# Fitting a minibinder to acylphosphatase

The binder in this study covers a patch of acylphosphatase, from the Terrabacteria group, made up of a glycine-containing loop, the arginine-rich helix that follows it, and the edges of neighboring loops. The binder itself is a helical protein of 87 residues.

Target sequence: MRRVRVTISGEVQGVGYRYTMQRVAERAGTVGWVRNLRDGRVEAEIEGTDAAVRDVLTWAAEGPRGGYVDDLSVQDLPPIGGDGFEVRRDG

Starting binder: GLSPEEEAEIDRILARLVRANGGRLTDDDQDVLVAAMFMALDGDPESAAILVARHPRARRLLDAVREPRRSYSPRVRAALAVLLGDR

Backbone model:
Amino acid sequence: MRRVRVTISGEVQGVGYRYTMQRVAERAGTVGWVRNLRDGRVEAEIEGTDAAVRDVLTWAAEGPRGGYVDDLSVQDLPPIGGDGFEVRRDG
Amino acid sequence: GLSPEEEAEIDRILARLVRANGGRLTDDDQDVLVAAMFMALDGDPESAAILVARHPRARRLLDAVREPRRSYSPRVRAALAVLLGDR
């Protein structure tokens, strides 16, 4: 199991990013959460198998068609478990 | 991806939704609607339908575009039909 904290910059708010990530993460079988930050970035934590996390990160680097990603920063975390993938309140 | 004409159609749909909602969509409403429309356009109508079903406000907002103008491309019209549950 692998858990990551991800911070995404670019044109990533108001373009469907959070809710598209939720579906991608659910299909990959990962758990975690995603939220908008007040500075315009998106932040997420994603936990699953190495392959599932890689699949979500591959999508996250591209983002949805309506926006674009300038940078994707990844920090490894210890797995904590959990259930489902949540769109969380803004931070 | 989307042609410039299809992008313009999405912008017109969003403008109609803003008018129907008394002037402004919330950030969550816009995110849901944009995500659902792209899912449907990318050939993933099941994901689009699930997302709209999870967000009853998004479904009500989509009713403003139920009778799409003939100027919409066939691809955009098909996506709207999925989102409105017309299949």

The structures and binding outcomes described here all come from computation, with nothing measured at the bench. Each trial mutates the best binder so far, called the incumbent, and is judged against it.

## Trial 1: Ala35Phe

Ala35, in the binder's second helix, rests against target Gly16. Replacing it with phenylalanine brings a large predicted loss. The variant has no reliable placement on the target, probably because a ring cannot fit where a methyl group lies so near the target's backbone.

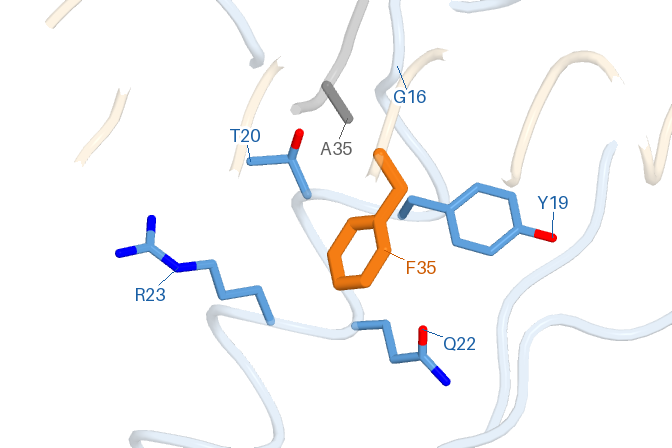
Ala35Phe near target Gly16, Tyr19 and Thr20, with the old side chain in gray, the new one in orange and target residues in blue. These views use one predicted model apiece and draw its polar contacts as dashes; a bond that most other predictions lack is treated as absent in the text.

## Trial 2: Met39His

One helical turn along, binder Met39 lies against target Arg23. With histidine here, the predicted loss is large. No dependable complex emerges; a short, rigid, polar ring may be unable to follow the arginine side chain as flexible methionine does.

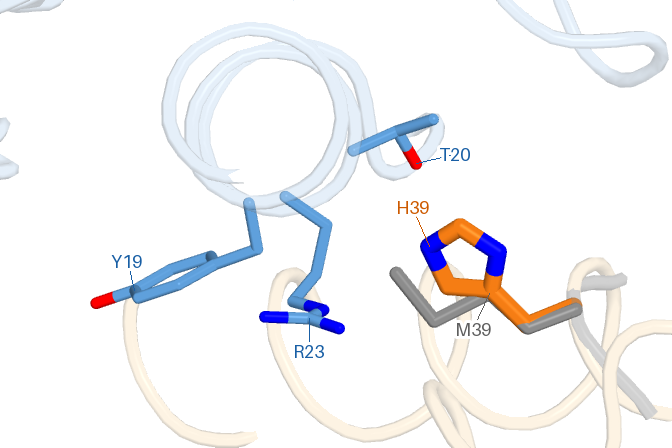
Met39His, overlaid on the incumbent's pose, with target Tyr19, Thr20 and Arg23.

## Trial 3: Leu2Tyr + Asp28Gly + Ala35Ser

Binder Leu2, in a loop, grazes target Arg65. In the second helix, Asp28 forms a salt bridge with target Arg18, and Ala35 meets target Gly16. Together the mutations give a predicted loss, and the binding geometry becomes uncertain. Removing a salt bridge and putting glycine in a helix are plausible costs, but no single mutation can be blamed.

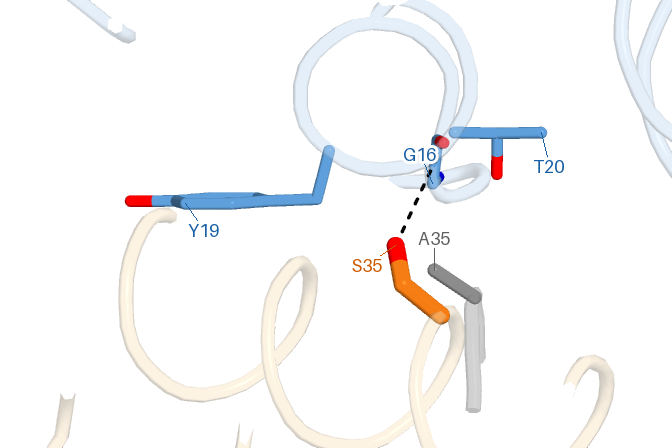
Ala35Ser with target Gly16, Tyr19 and Thr20.

## Trial 4: Phe38Val

Phe38, in the binder's second helix, leans on target Arg65 and Gly66. Valine yields a predicted gain, and this variant becomes the incumbent. Val38 only brushes Arg65, but binder Ala35 now reaches target Tyr19, and binder Ser47 settles against target Arg23. The smaller side chain may let the helices seat differently.

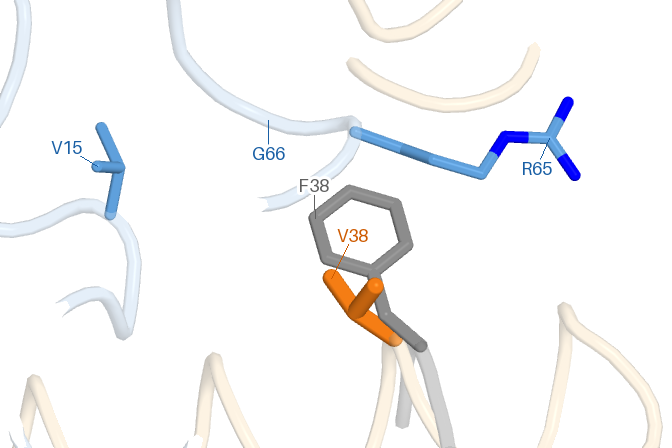
Phe38Val with target Val15, Arg65 and Gly66.

## Trial 5: Val34Asn

Binder Val34, also in the second helix, covers target Val15 and Gly16. Changing it to asparagine leads to a predicted loss. Asn34 still touches Val15 and hydrogen-bonds to the backbone of target Gly14, but binder Gln30 loses its own bond to that glycine. The design appears to swap one hydrogen bond for another while giving up nonpolar surface.

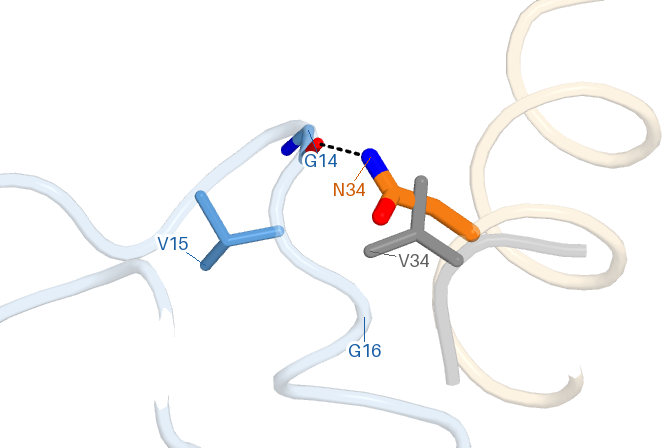
Val34Asn with target Gly14, Val15 and Gly16.

## Trial 6: Asp27Trp

Early in the second helix, binder Asp27 sits near target Asp90, which shares its negative charge. Tryptophan in its place produces a predicted loss. The ring lies against target Gln13 and Gly14 and the like-charge pairing is gone, so the contacts alone do not explain the result.

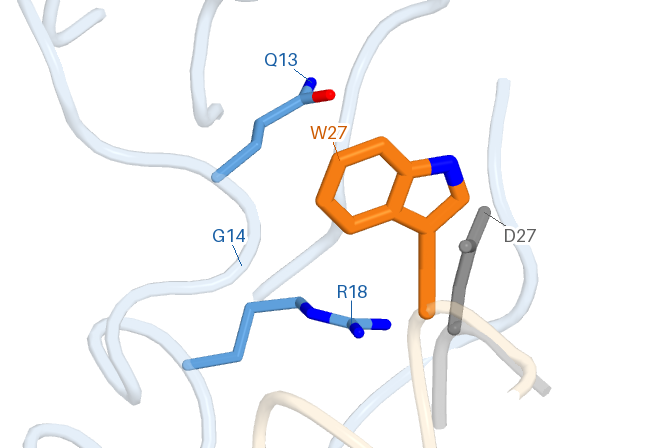
Asp27Trp with target Gln13, Gly14 and Arg18.

## Trial 7: Ser47Tyr

Ser47, in the binder's third helix, touches and hydrogen-bonds to target Arg23. A predicted gain follows its mutation to tyrosine, which is carried forward alongside Val38. Tyr47 lies against Arg23 and hydrogen-bonds to target Glu26, suggesting that its length lets it serve both residues.

Shifts elsewhere may contribute. Binder Asp28 gains a hydrogen bond to target Tyr19 as Ala35 loses touch with that ring, binder Asp31 presses against target Arg18, and binder Arg54 is no longer near the like charge of target Arg23.

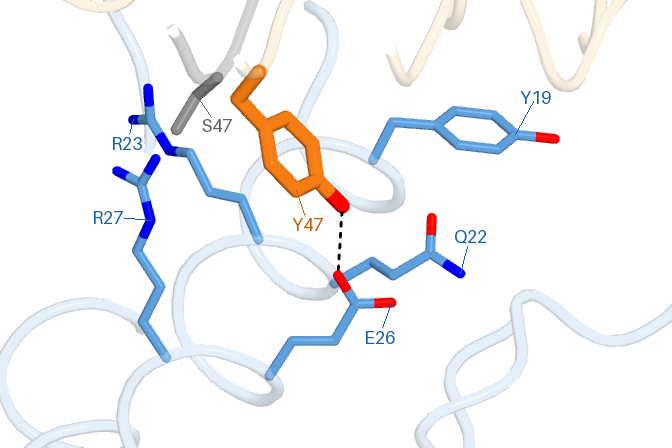
Ser47Tyr with target Arg23, Glu26 and Arg27.

## Trial 8: Val34Arg

In the new incumbent, binder Val34 contacts target Val15. Substituting arginine results in a predicted loss. Arg34 keeps that contact, but binder Gln30 loses its bond to target Gly14, and binder Asp31 no longer presses on target Arg18. Like asparagine, this polar replacement seems to unsettle its neighbors.

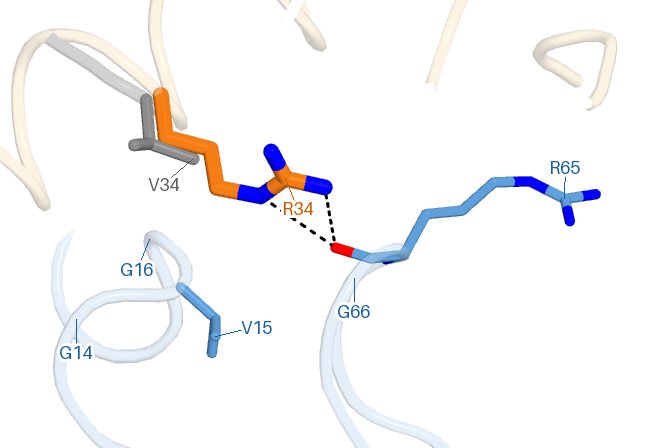
Val34Arg with target Gly14, Val15, Gly16 and Arg65.

## Trial 9: Leu14Phe + Val38Phe + Pro68Tyr

Binder Leu14, in the first helix, and Pro68, in a loop, make no lasting contact with the target, while Val38 now rests on target Arg65. The combination gives a predicted gain and becomes the incumbent.

The restored Phe38 also rests on Arg65, binder Phe14 and Tyr68 form no persistent contacts, and binder Arg75 comes near the like charge of Arg65. None of this explains the gain, and no mutation can be credited individually. In particular, the trial does not show that phenylalanine beats valine at position 38.

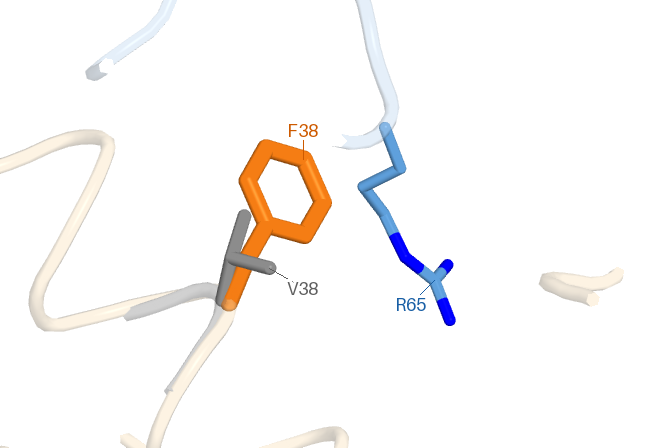
Val38Phe with target Arg65.

## Trial 10: Tyr47Asp

Binder Tyr47 now lies across target Arg23 and Arg27 while bonding to Glu26. Aspartate here causes a large predicted loss. Asp47 forms salt bridges with both arginines, but the bond to Glu26 disappears, binder Asp44 loses its bridge to Arg23, and binder Arg54 again approaches that arginine. New ion pairs apparently cannot replace the ring, perhaps because they compete with an existing one.

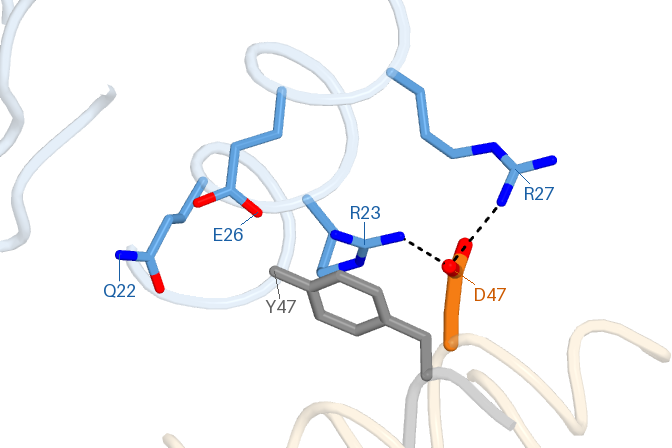
Tyr47Asp with target Arg23, Glu26 and Arg27.

## Trial 11: Asp27Ala

Binder Asp27, still near target Asp90, now makes a backbone hydrogen bond with target Arg18. Trimming it to alanine gives a predicted loss. Ala27 only skims target Arg18 and Asn36, and binder Met39 parts from target Thr20. Since tryptophan also fares worse, aspartate may help position this end of the helix despite the nearby negative charge.

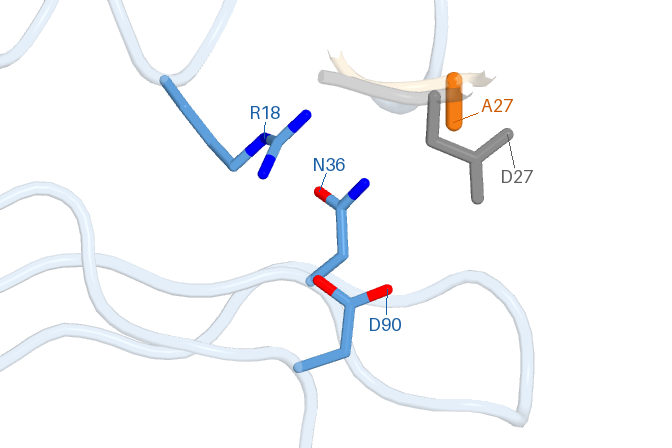
Asp27Ala with target Arg18, Asn36 and Asp90.

## Trial 12: Tyr47Gln

Glutamine replaces binder Tyr47, the partner of target Arg23, Glu26 and Arg27. The result is a large predicted loss, with no trustworthy bound arrangement. Glutamine can form hydrogen bonds but, like serine and aspartate, lacks the broad aromatic face that seems to suit these arginines.

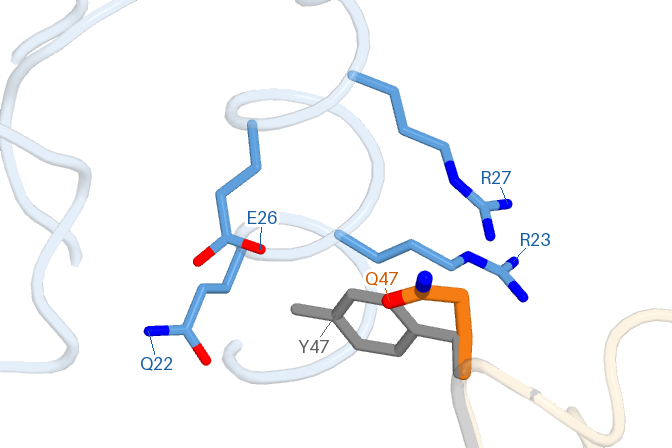
Tyr47Gln, overlaid on the incumbent's pose, with target Arg23, Glu26 and Arg27.

## Trial 13: Gln30Ile + Asp31Glu + Met39Arg

In the binder's second helix, Gln30 bonds to the backbone of target Gly14, and Met39 touches target Thr20 and Arg23. Binder Asp31 bonds to the backbone of target Gly14, Val15 and Gly16, pairs with Arg18 and touches Tyr19. Mutating them together incurs a large predicted loss and leaves the complex poorly defined. Isoleucine cannot make glutamine's hydrogen bond, and Arg39 may repel target Arg23, but the effects cannot be separated.

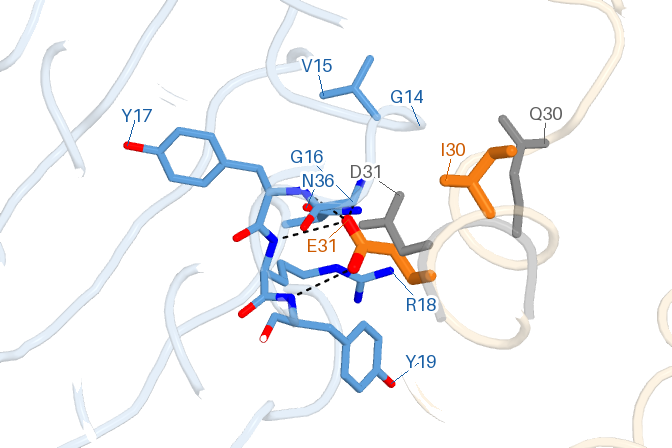
Asp31Glu and Gln30Ile with target Gly14 through Tyr19.

## Trial 14: Ala35Gly

Glycine removes the methyl group that binder Ala35 sets against target Gly16. A predicted loss results. Gly35 makes only glancing contact with target Gly16 and Thr20, and binder Val34 also loses touch with Gly16. Read alongside Ala35Phe, this suggests a space that alanine just fills; glycine may also loosen the helix.

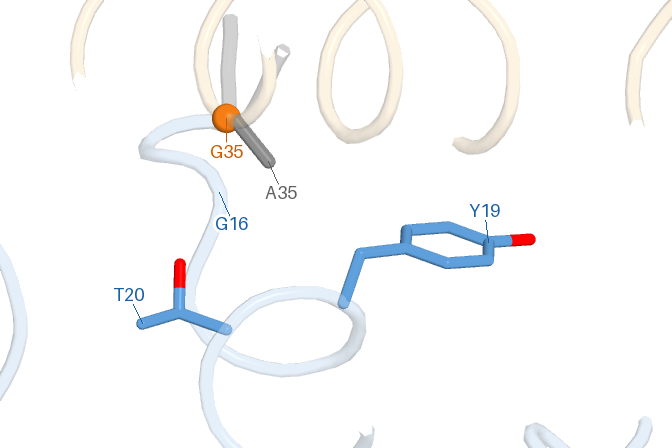
Ala35Gly with target Gly16, Tyr19 and Thr20.

## Trial 15: Asp31Trp

Binder Asp31 links the target's Gly14 to Gly16 backbone with target Arg18. Exchanging it for tryptophan brings a large predicted loss, and no convincing docked structure remains. The bulky, uncharged ring probably neither fits against the loop nor satisfies its backbone NH groups.

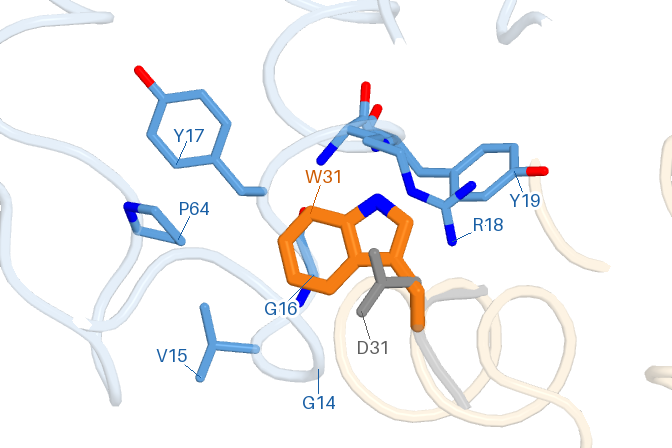
Asp31Trp, overlaid on the incumbent's pose, with target Gly14 through Tyr19.

## Trial 16: Asp31Leu

Leucine takes the place of binder Asp31 beside the same target loop and Arg18. The predicted loss is again large, and the binder's position is unresolved. Leucine branches as aspartate does but is nonpolar, which points to charge and hydrogen bonding as needs that shape alone cannot meet.

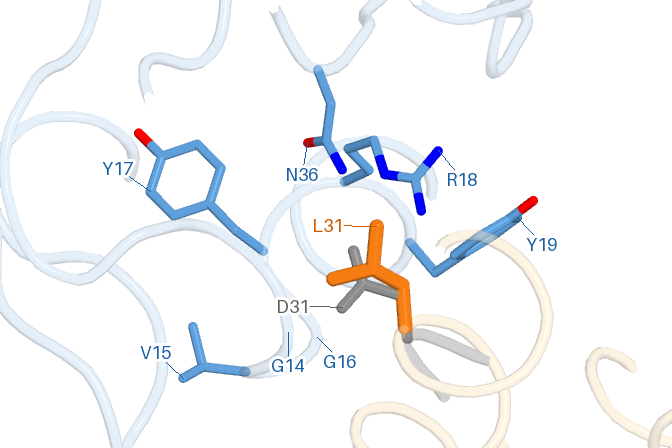
Asp31Leu, overlaid on the incumbent's pose, with target Gly14 through Tyr19.

## Trial 17: Asp31Glu

Glutamate lengthens binder Asp31 by a methylene group, shifting the carboxylate that meets the target loop and Arg18. This gives a predicted loss, smaller than with tryptophan or leucine. Glu31 retains the salt bridge and the bond to target Gly14, but not the bonds to Val15 and Gly16. Binder Asp27 also loses its bond to target Arg18. Charge seems to preserve part of the interaction, while the full fit depends on aspartate's length.

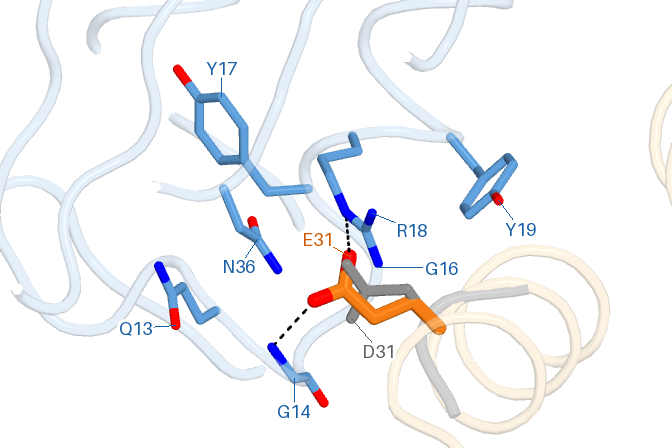
Asp31Glu with target Gly14, Gly16, Arg18 and Tyr19.

## Trial 18: Asp27Arg + Ala35Arg + Met39Leu

Binder Asp27 bonds to target Arg18, Ala35 meets target Gly16, and Met39 lies against target Thr20 and Arg23. Changing all three produces a large predicted loss, with no credible binding mode. Crowding at position 35 and added positive charge facing an arginine-rich surface are likely contributors, though neither is isolated here.

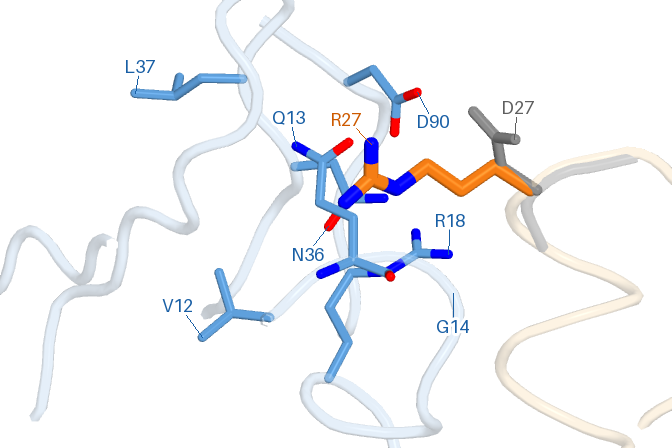
Asp27Arg, overlaid on the incumbent's pose, with target Arg18, Asn36 and Asp90.

## Trial 19: Leu51Met

Leu51, in the binder's third helix, sits against target Tyr19. Methionine registers a predicted loss. Met51 still touches Tyr19, and binder Ala35 gains contact with the same ring, so the contacts offer no clear reason.

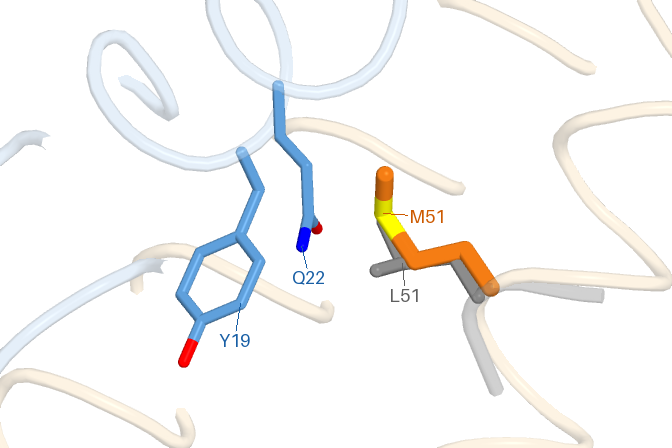
Leu51Met with target Tyr19 and Gln22.

## The resulting design

The best design is the incumbent from trial 9, which shows a large predicted gain over the start and a confidently modelled interface. It carries Leu14Phe + Ser47Tyr + Pro68Tyr, with position 38 back at its original phenylalanine.

Final binder: GLSPEEEAEIDRIFARLVRANGGRLTDDDQDVLVAAMFMALDGDPEYAAILVARHPRARRLLDAVREYRRSYSPRVRAALAVLLGDR

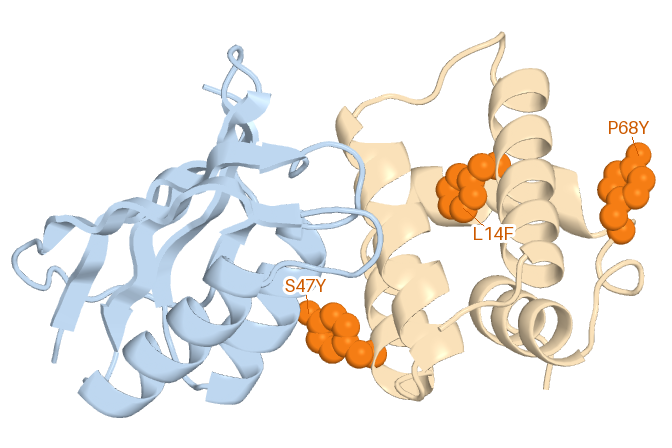
The whole final complex, with the target in pale blue, the binder in pale orange and side chains that differ from the start as orange spheres.

## What this target wants from a binder

The predictions favor an aspartate at binder position 31, where a short acidic side chain engages both the target's Gly14 to Gly16 backbone and Arg18. Beside it they favor compact nonpolar residues, valine at 34 and alanine at 35. Against the target helix, they prefer tyrosine at 47 for its apparent blend of aromatic surface and hydrogen bonding, methionine over histidine at 39, and leucine over methionine at 51. Aspartate is also preferred at 27, while position 38 remains unsettled.

Modelled salt bridges surround this core, joining binder Asp28 to target Arg18, Asp42 to target Arg65, Asp44 to target Arg23 and Arg27, and Arg54 to target Glu26, although none is tested alone.

The changes to avoid, on these predictions, are lengthening or neutralizing binder Asp31, enlarging or removing the side chain at 35, making 34 polar, and trading the ring at 47 for a smaller polar group, even one that adds salt bridges.